Substitutions in a nanobody designed against FeoA1

The target was FeoA1 from Rhodospirillales: MTHQELDGIVTLADLLPSQEAEIVRIETDDTVFKRRMQSLGVVLGTRVSLHRSAPLGDPRIYTLMGYSLGLRNAEARQIRVRVK

The starting nanobody, numbered sequentially along its chain, was: QVKLEESGGGSVQAGGSLRLSCAASGHIRRIYAMGWFRQVPGKEREGVARIRTGDGRTWYADSVRDRFTISQDNAKNTVYLQMNSLKLEDTAIYYCTLEEVIDERYGILKEVWGQGTQVTVSS

Backbone model:
Amino acid sequence: MTHQELDGIVTLADLLPSQEAEIVRIETDDTVFKRRMQSLGVVLGTRVSLHRSAPLGDPRIYTLMGYSLGLRNAEARQIRVRVK
Amino acid sequence: QVKLEESGGGSVQAGGSLRLSCAASGHIRRIYAMGWFRQVPGKEREGVARIRTGDGRTWYADSVRDRFTISQDNAKNTVYLQMNSLKLEDTAIYYCTLEEVIDERYGILKEVWGQGTQVTVSS
């Protein structure tokens, strides 16, 4: 268990429908993925929530900054968020 | 930009039928899925039906299963919602949605919403 789990930090893929969270960081060795996510607004402090229309589990649709993005669970696990 | 245009809304007596249409236009990379949501004023939007455009796999909310049918015309980037045996509780604004693939490498989707069309079911 990491100290991050003790501080309310989970992966984006762990987010529940009732939860709102804030982007903390992208943890990946894939610099192309990191840059792509940042270009889409996945940056420190961005609010994110799970969109209710993502009922089948993978990919899931998240709401950020007034728009919605679908991400595979494998990709979403690389994004750390703080549940509010 | 992708644009969605809904049509076919209106008023109908309970037990009646309506068919909604939604045409996608503009610069579209690849459509992953299209679908319908509805919203009763003062309540949260709820999913109604969804079709994965590549293979035609469908999903329906329990409240509409066996009464509503989603279908597609891929040549026209259009989906339809056939609504049969309509009930008072089906009264809502119906929104078309589209999931566009914006990054094939990472499987990133962008969800686009239409402006909505009113469906009113009366007794």

All structures and binding effects described here were predicted by computation, and none was measured.

The first candidate made the binder substitutions I108N and E111H in CDR3. I108 had rested against target M37, L40 and L71, while E111 had touched target I61 and paired backbones with S68. A large loss was predicted, and the binder could no longer be placed reliably. A polar asparagine probably suited the hydrophobic patch poorly, though either change could have contributed.

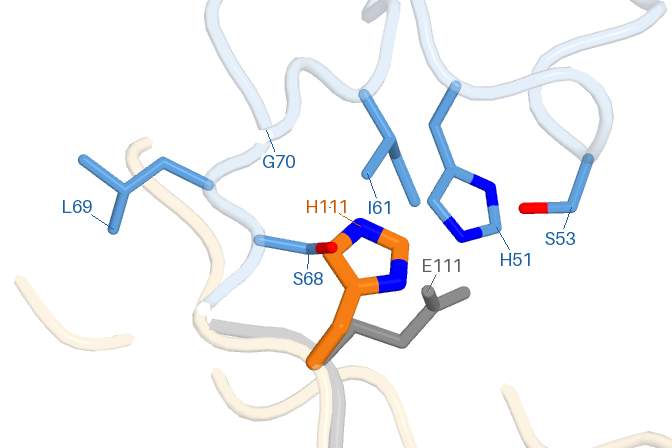
E111H on the parent's pose, with the old side chain gray, the new one orange, and target residues including I61 and S68 blue. Dashes in these pictures mark polar contacts in a single prediction; only those that persist from model to model count as bonds in the text.

Y106I replaced a CDR3 tyrosine that lay against target D30, V32 and F33, hydrogen bonding to D30 and the F33 backbone. It was predicted to be strongly deleterious. No dependable binding position emerged, suggesting that this site needed the ring, the hydroxyl or both.

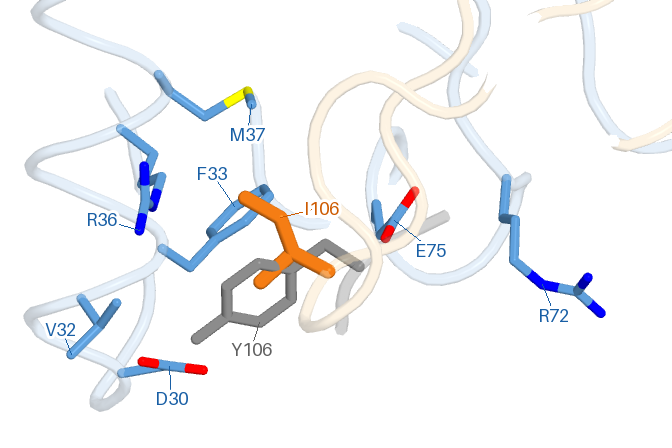
Y106I near target D30, V32 and F33.

Next, Y32W in CDR1 accompanied I102T and E104R in CDR3. Y32 and E104 had only grazed target P59 and R72, respectively, whereas I102 had touched target L40 and made a backbone hydrogen bond to R36. The predicted loss was large. The complex became too uncertain to show which substitution was responsible.

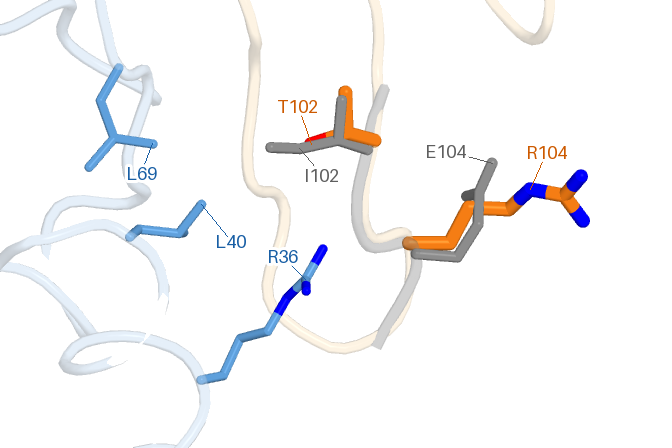
I102T and E104R with target R36, L40 and L69.

L109R altered a CDR3 residue that sat against target G70 and paired with its backbone. This was predicted to be deleterious. Arginine kept the pairing and reached target P59, but binder I102 lost its bond to target R36. Positive charge may have been unwelcome near target R72.

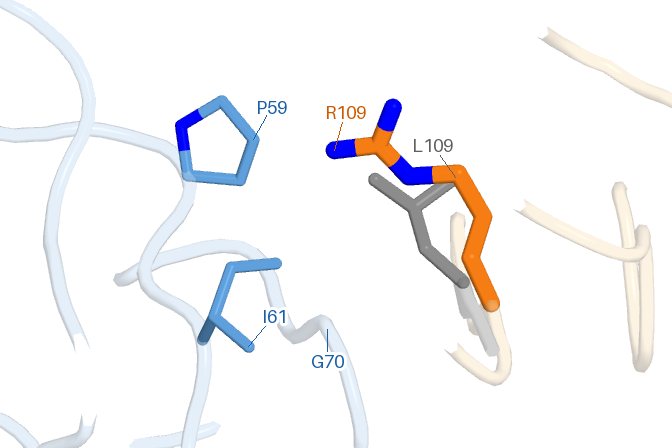
L109R beside target P59, I61 and G70.

R29G in CDR1 was combined with D103N and G107Y in CDR3. R29 had lacked a steady contact, D103 had formed a salt bridge with target R36, and G107 had brushed target G70 and R72. The result was a predicted loss. Tyrosine settled against R72, but the salt bridge disappeared, as did the bond from binder I102 to R36. Removing the charge was a plausible cause, though it was not tested alone.

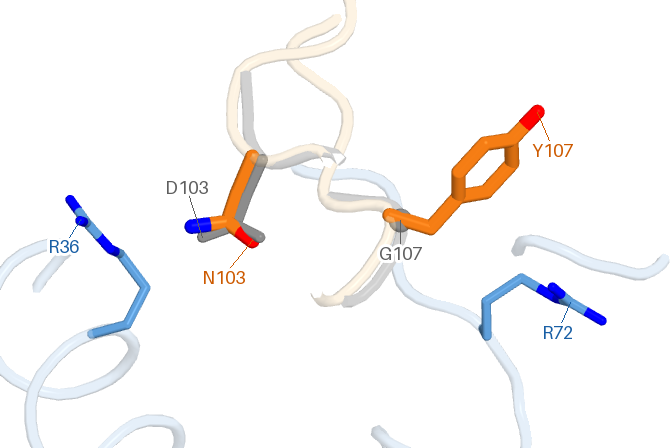
G107Y and D103N with target R36 and R72.

Another candidate carried E104D, I108L and L109G, changing the CDR3 residues that skimmed target R72, covered the target's M37 patch and paired with target G70. It was predicted to be strongly deleterious, and no reliable arrangement was found. Glycine may have loosened the paired backbone, or leucine may have fitted the patch poorly.

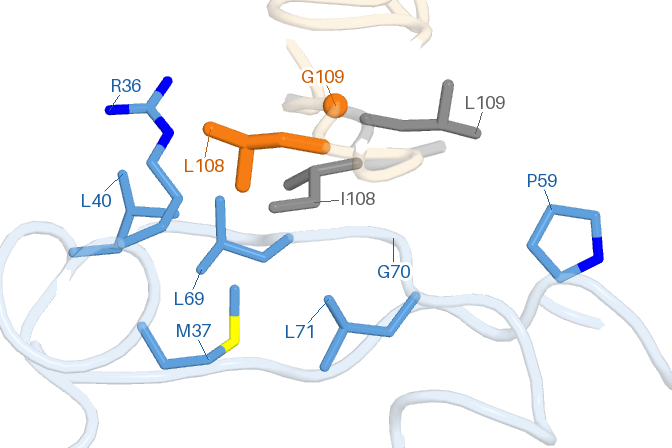
I108L and L109G on the parent's pose, with target M37, L40, G70 and L71.

K110I replaced a CDR3 lysine that had scarcely reached target S68. A gain was predicted, and this candidate succeeded the starting design as the parent. Isoleucine lay against target Y67, whose aromatic ring probably suited a compact hydrophobic partner better than a flexible, charged one.

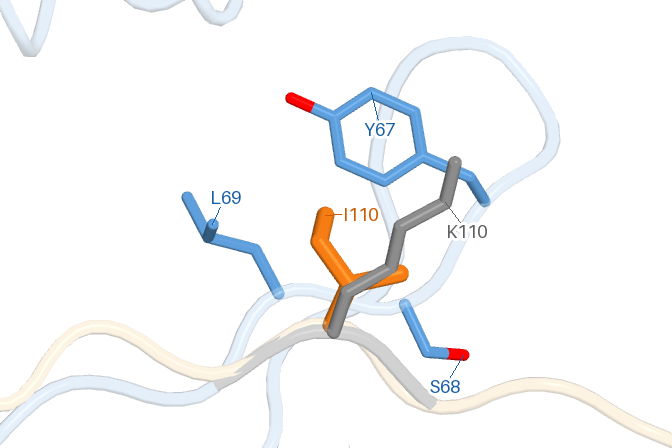
K110I beside target Y67, S68 and L69.

R50I in CDR2 was then joined with E99W and E111V in CDR3. In the parent, R50 had grazed target P55, E99 had held no steady contact, and E111 had touched target I61 while pairing with S68. The predicted gain was large, and all three were carried forward. I50 met target P55, W99 covered P55, L56 and I61, and V111 touched I61 and S68 with the pairing intact. Binder Y32, F37 and G47 also gained contacts with target L56, P55 and S53, respectively. Exchanging charges for hydrophobic side chains likely suited this nonpolar surface, although the individual contributions were not separated.

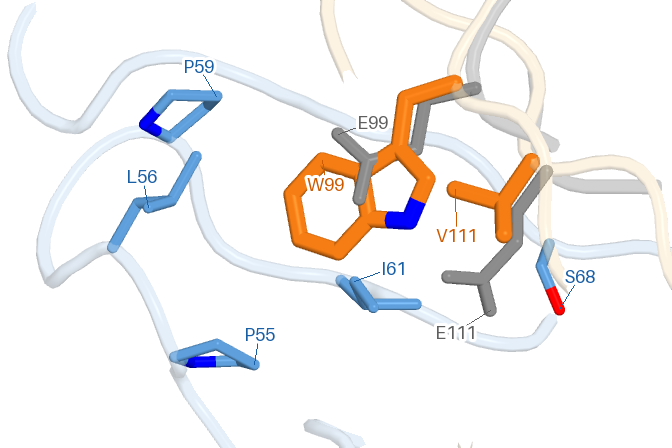
E111V and E99W with target P55, L56, I61 and S68.

I50Y, I108L and L109E came next. I50 had touched target P55, I108 the M37 patch, and L109 target P59 and G70. Together they were predicted to be deleterious. Y50 kept P55 and E109 formed a salt bridge with target R72, but L108 lost target L40 and L71, and binder Y32 and W99 lost target L56. The new charge pair apparently could not repay the thinner hydrophobic packing.

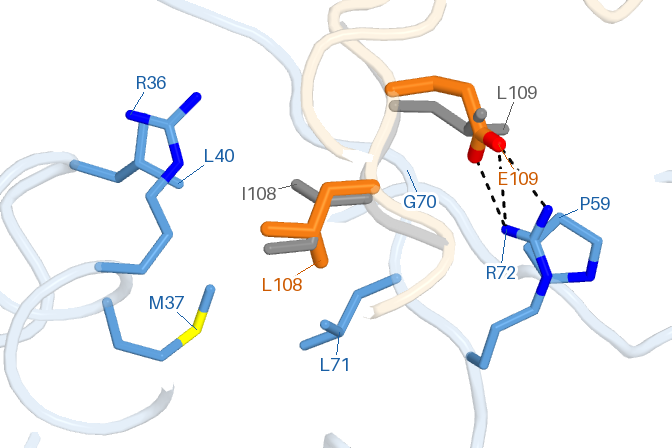
I108L and L109E among target M37, L40, L71 and R72.

W59F in CDR2 was paired with I108V. W59 had lain against target P55 and hydrogen bonded to its backbone, while I108 had covered the M37 patch. The pair was predicted to be neutral and was not kept. F59 lost the hydrogen bond but added target L56, and V108 held M37 and L71 without L40. Valine, branched like isoleucine, may have been an adequate replacement, or opposing effects may have cancelled.

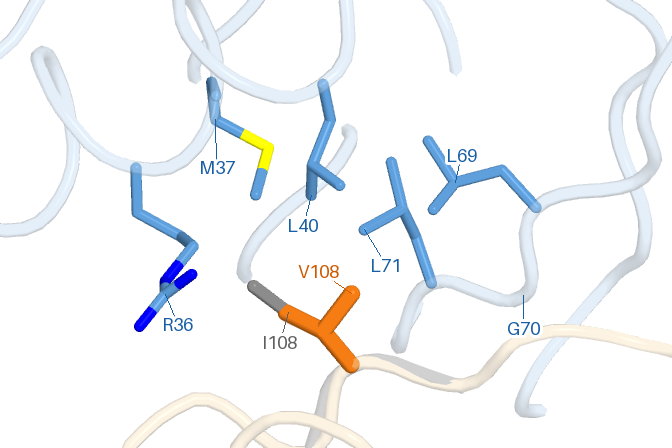
I108V with target M37, L40 and L71.

R29N changed a CDR1 residue with no lasting target contact. The prediction was neutral, so the parent stayed. Asparagine found no steady partner either, consistent with a peripheral position.

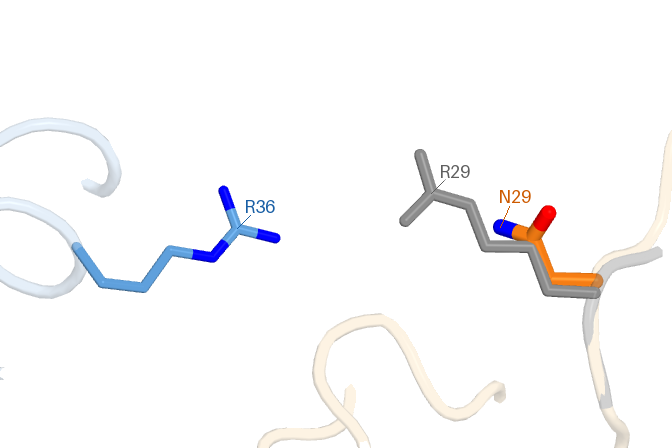
R29N and target R36.

R29I changed that residue again, alongside V111F, where valine had touched target I61 and S68. A loss was predicted. I29 made no steady contact, while F111 kept the backbone pairing and spread onto target L69 and G70. Binder framework residue W113 lost a hydrogen bond to S68, so the bulky ring may have disturbed its neighbors.

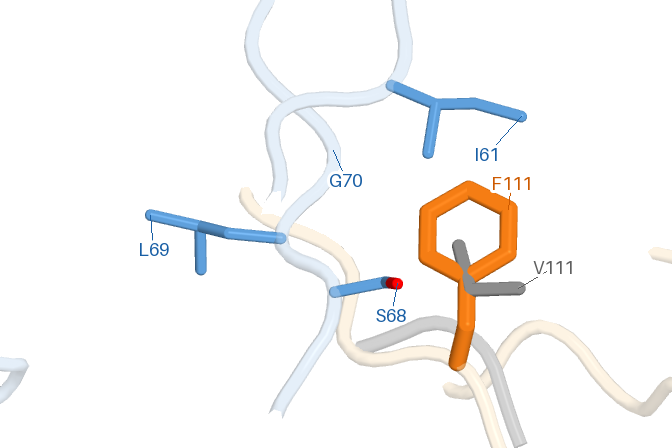
V111F beside target I61, S68, L69 and G70.

The binder substitutions Y32E, R52K (in CDR2) and W99E all replaced residues touching target L56, with W99 also covering P55 and I61. The combination was predicted to be deleterious. E32 had no steady contact, K52 only brushed L56, and E99 hardly reached I61. The glutamates were the likelier cause, since carboxylates are poor partners for a nonpolar surface.

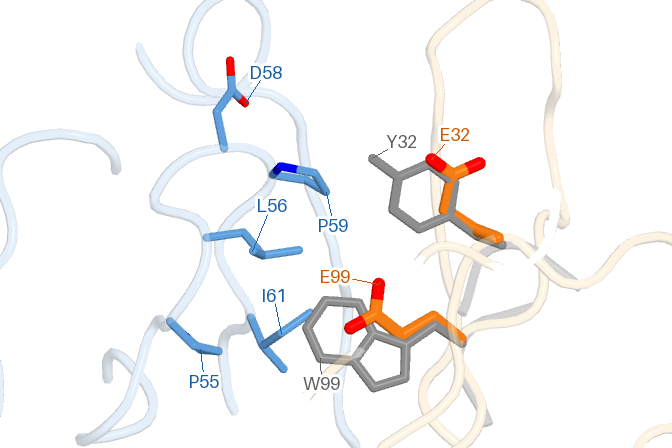
W99E and Y32E with target P55, L56 and I61.

I102T and L109K were tried together. I102 had engaged target R36 and L40, and L109 target P59 and G70. A large predicted loss followed, leaving no trustworthy complex to inspect. Threonine at 102 and positive charge at 109 had each appeared in earlier losses, so either might have contributed.

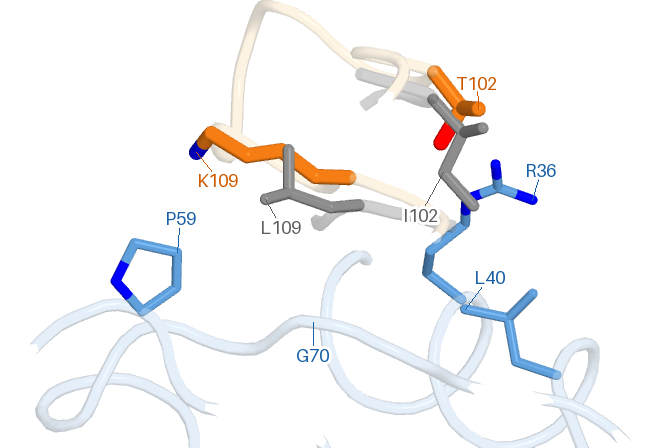
L109K and I102T on the parent's pose, with target R36, L40, P59 and G70.

V111P replaced the valine that touched target I61 and paired with S68. It was predicted to be strongly deleterious. Proline still touched S68 but lost I61 and the backbone hydrogen bond, and contacts elsewhere gave way. Proline has no amide hydrogen and restricts the backbone, which probably disrupted pairing with the target strand.

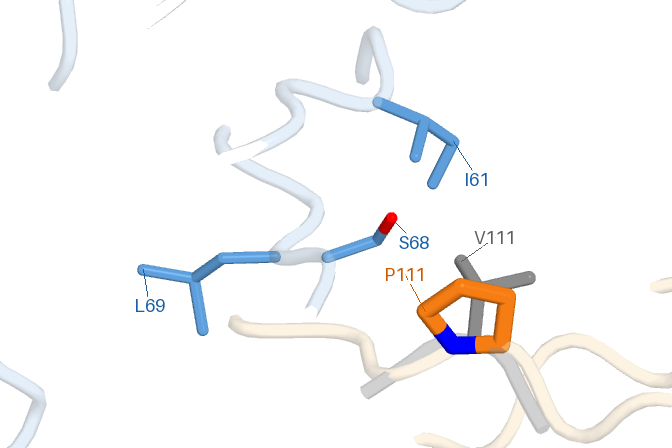
V111P beside target I61, S68 and L69.

I108F put an aromatic ring where isoleucine had met target M37, L40 and L71. The outcome was a predicted loss. Phenylalanine kept those contacts and added target F33 and E75, so lost packing did not explain it. The ring may have been too large to sit comfortably.

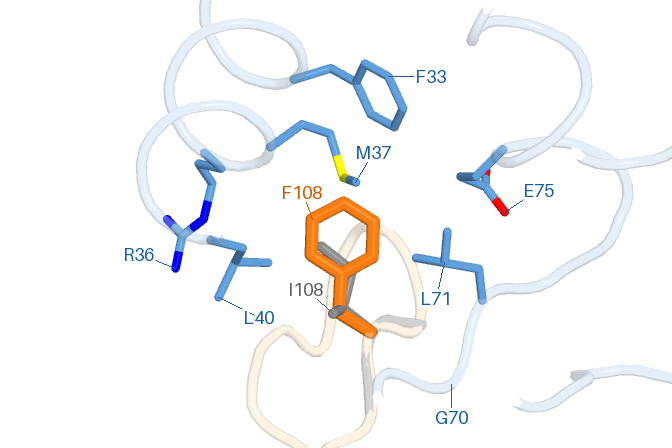
I108F among target F33, M37, L40, L71 and E75.

Binder R52K returned with G107L. The arginine had rested on target L56, and the glycine had skimmed target G70 and R72. This candidate was predicted to be beneficial and became the parent. K52 retained L56, while L107 lay against R72, plausibly along the hydrocarbon part of its side chain. That added packing may explain the gain, but neither substitution was tested alone.

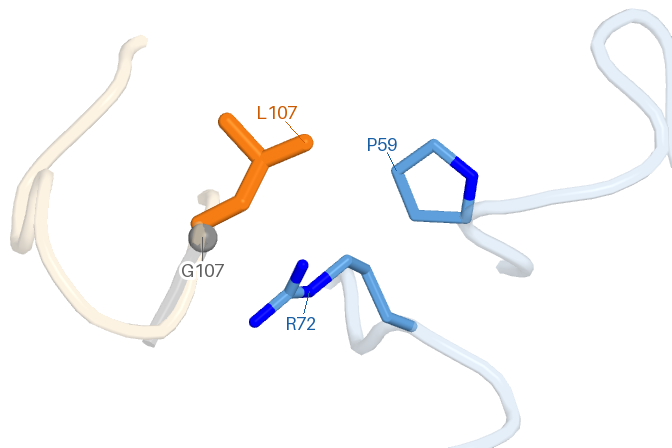
G107L with target P59 and R72.

I108Y again replaced the isoleucine on target M37, L40 and L71. The predicted loss was large. Tyrosine reached target F33 and R36 but left L40, and binder Y106 lost its hydrogen bond to the F33 backbone. A large ring with a polar hydroxyl probably fitted the patch badly and unsettled the loop.

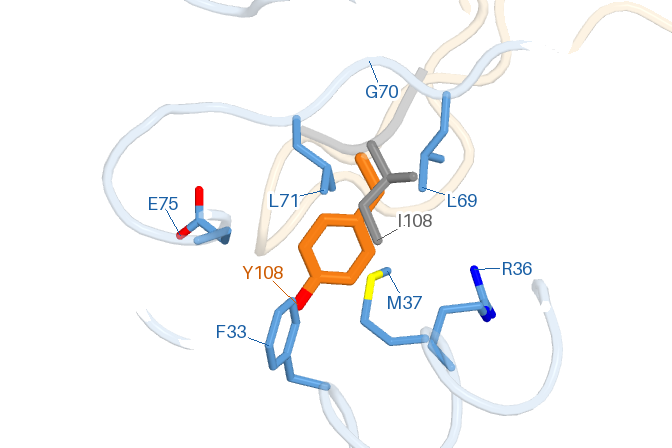
I108Y among target F33, R36, M37 and L71.

I102M changed the residue that touched target L40 and bonded through its backbone to R36. It was predicted to be neutral and was not retained. Methionine gave up both interactions and only grazed R36, so the contacts did not explain the tolerance. Losing that bond was therefore unlikely to account by itself for earlier losses.

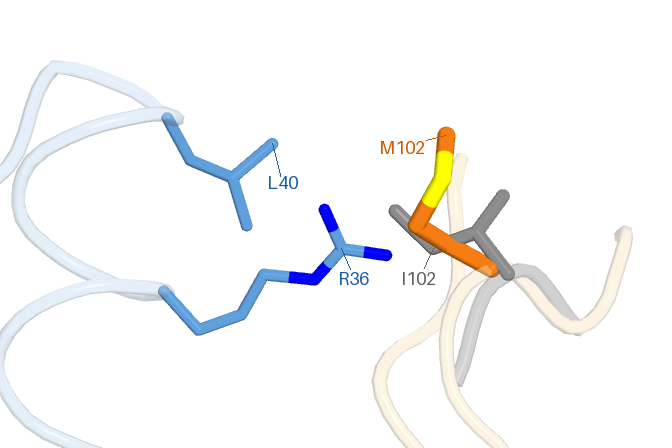
I102M with target R36 and L40.

The best design carried R50I, R52K, E99W, G107L, K110I and E111V, with a confidently modelled interface and a large predicted gain over the start: QVKLEESGGGSVQAGGSLRLSCAASGHIRRIYAMGWFRQVPGKEREGVAIIKTGDGRTWYADSVRDRFTISQDNAKNTVYLQMNSLKLEDTAIYYCTLWEVIDERYLILIVVWGQGTQVTVSS

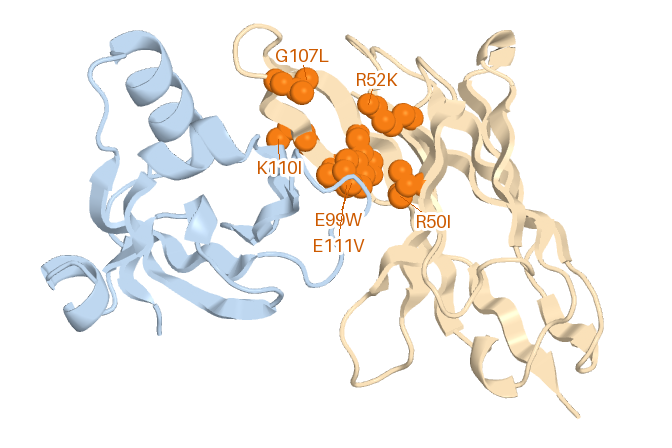
The final complex, with the target pale blue, the binder pale orange and the substituted side chains as orange spheres.

Overall, the predictions favored a CDR3 whose backbone at 109 and 111 paired with target G70 and S68, flanked by moderately sized hydrophobic side chains: L107 on target R72, I108 on the M37, L40 and L71 patch, I110 on Y67, and V111 on I61. They also favored hydrophobic cover for target P55 and L56, supplied by binder I50 and W99. The polar contacts to preserve were those of binder Y106 with target D30 and F33 and, less certainly, the salt bridge from binder D103 to target R36.

The predictions disfavored aromatic rings at binder position 108, isoleucine at 106, arginine at 109 and proline at 111. Combined substitutions also argued against glutamate at 32 and 99, threonine at 102 and phenylalanine at 111. In these models, side chains that matched the local size and polarity fared better than those that merely touched more of the target.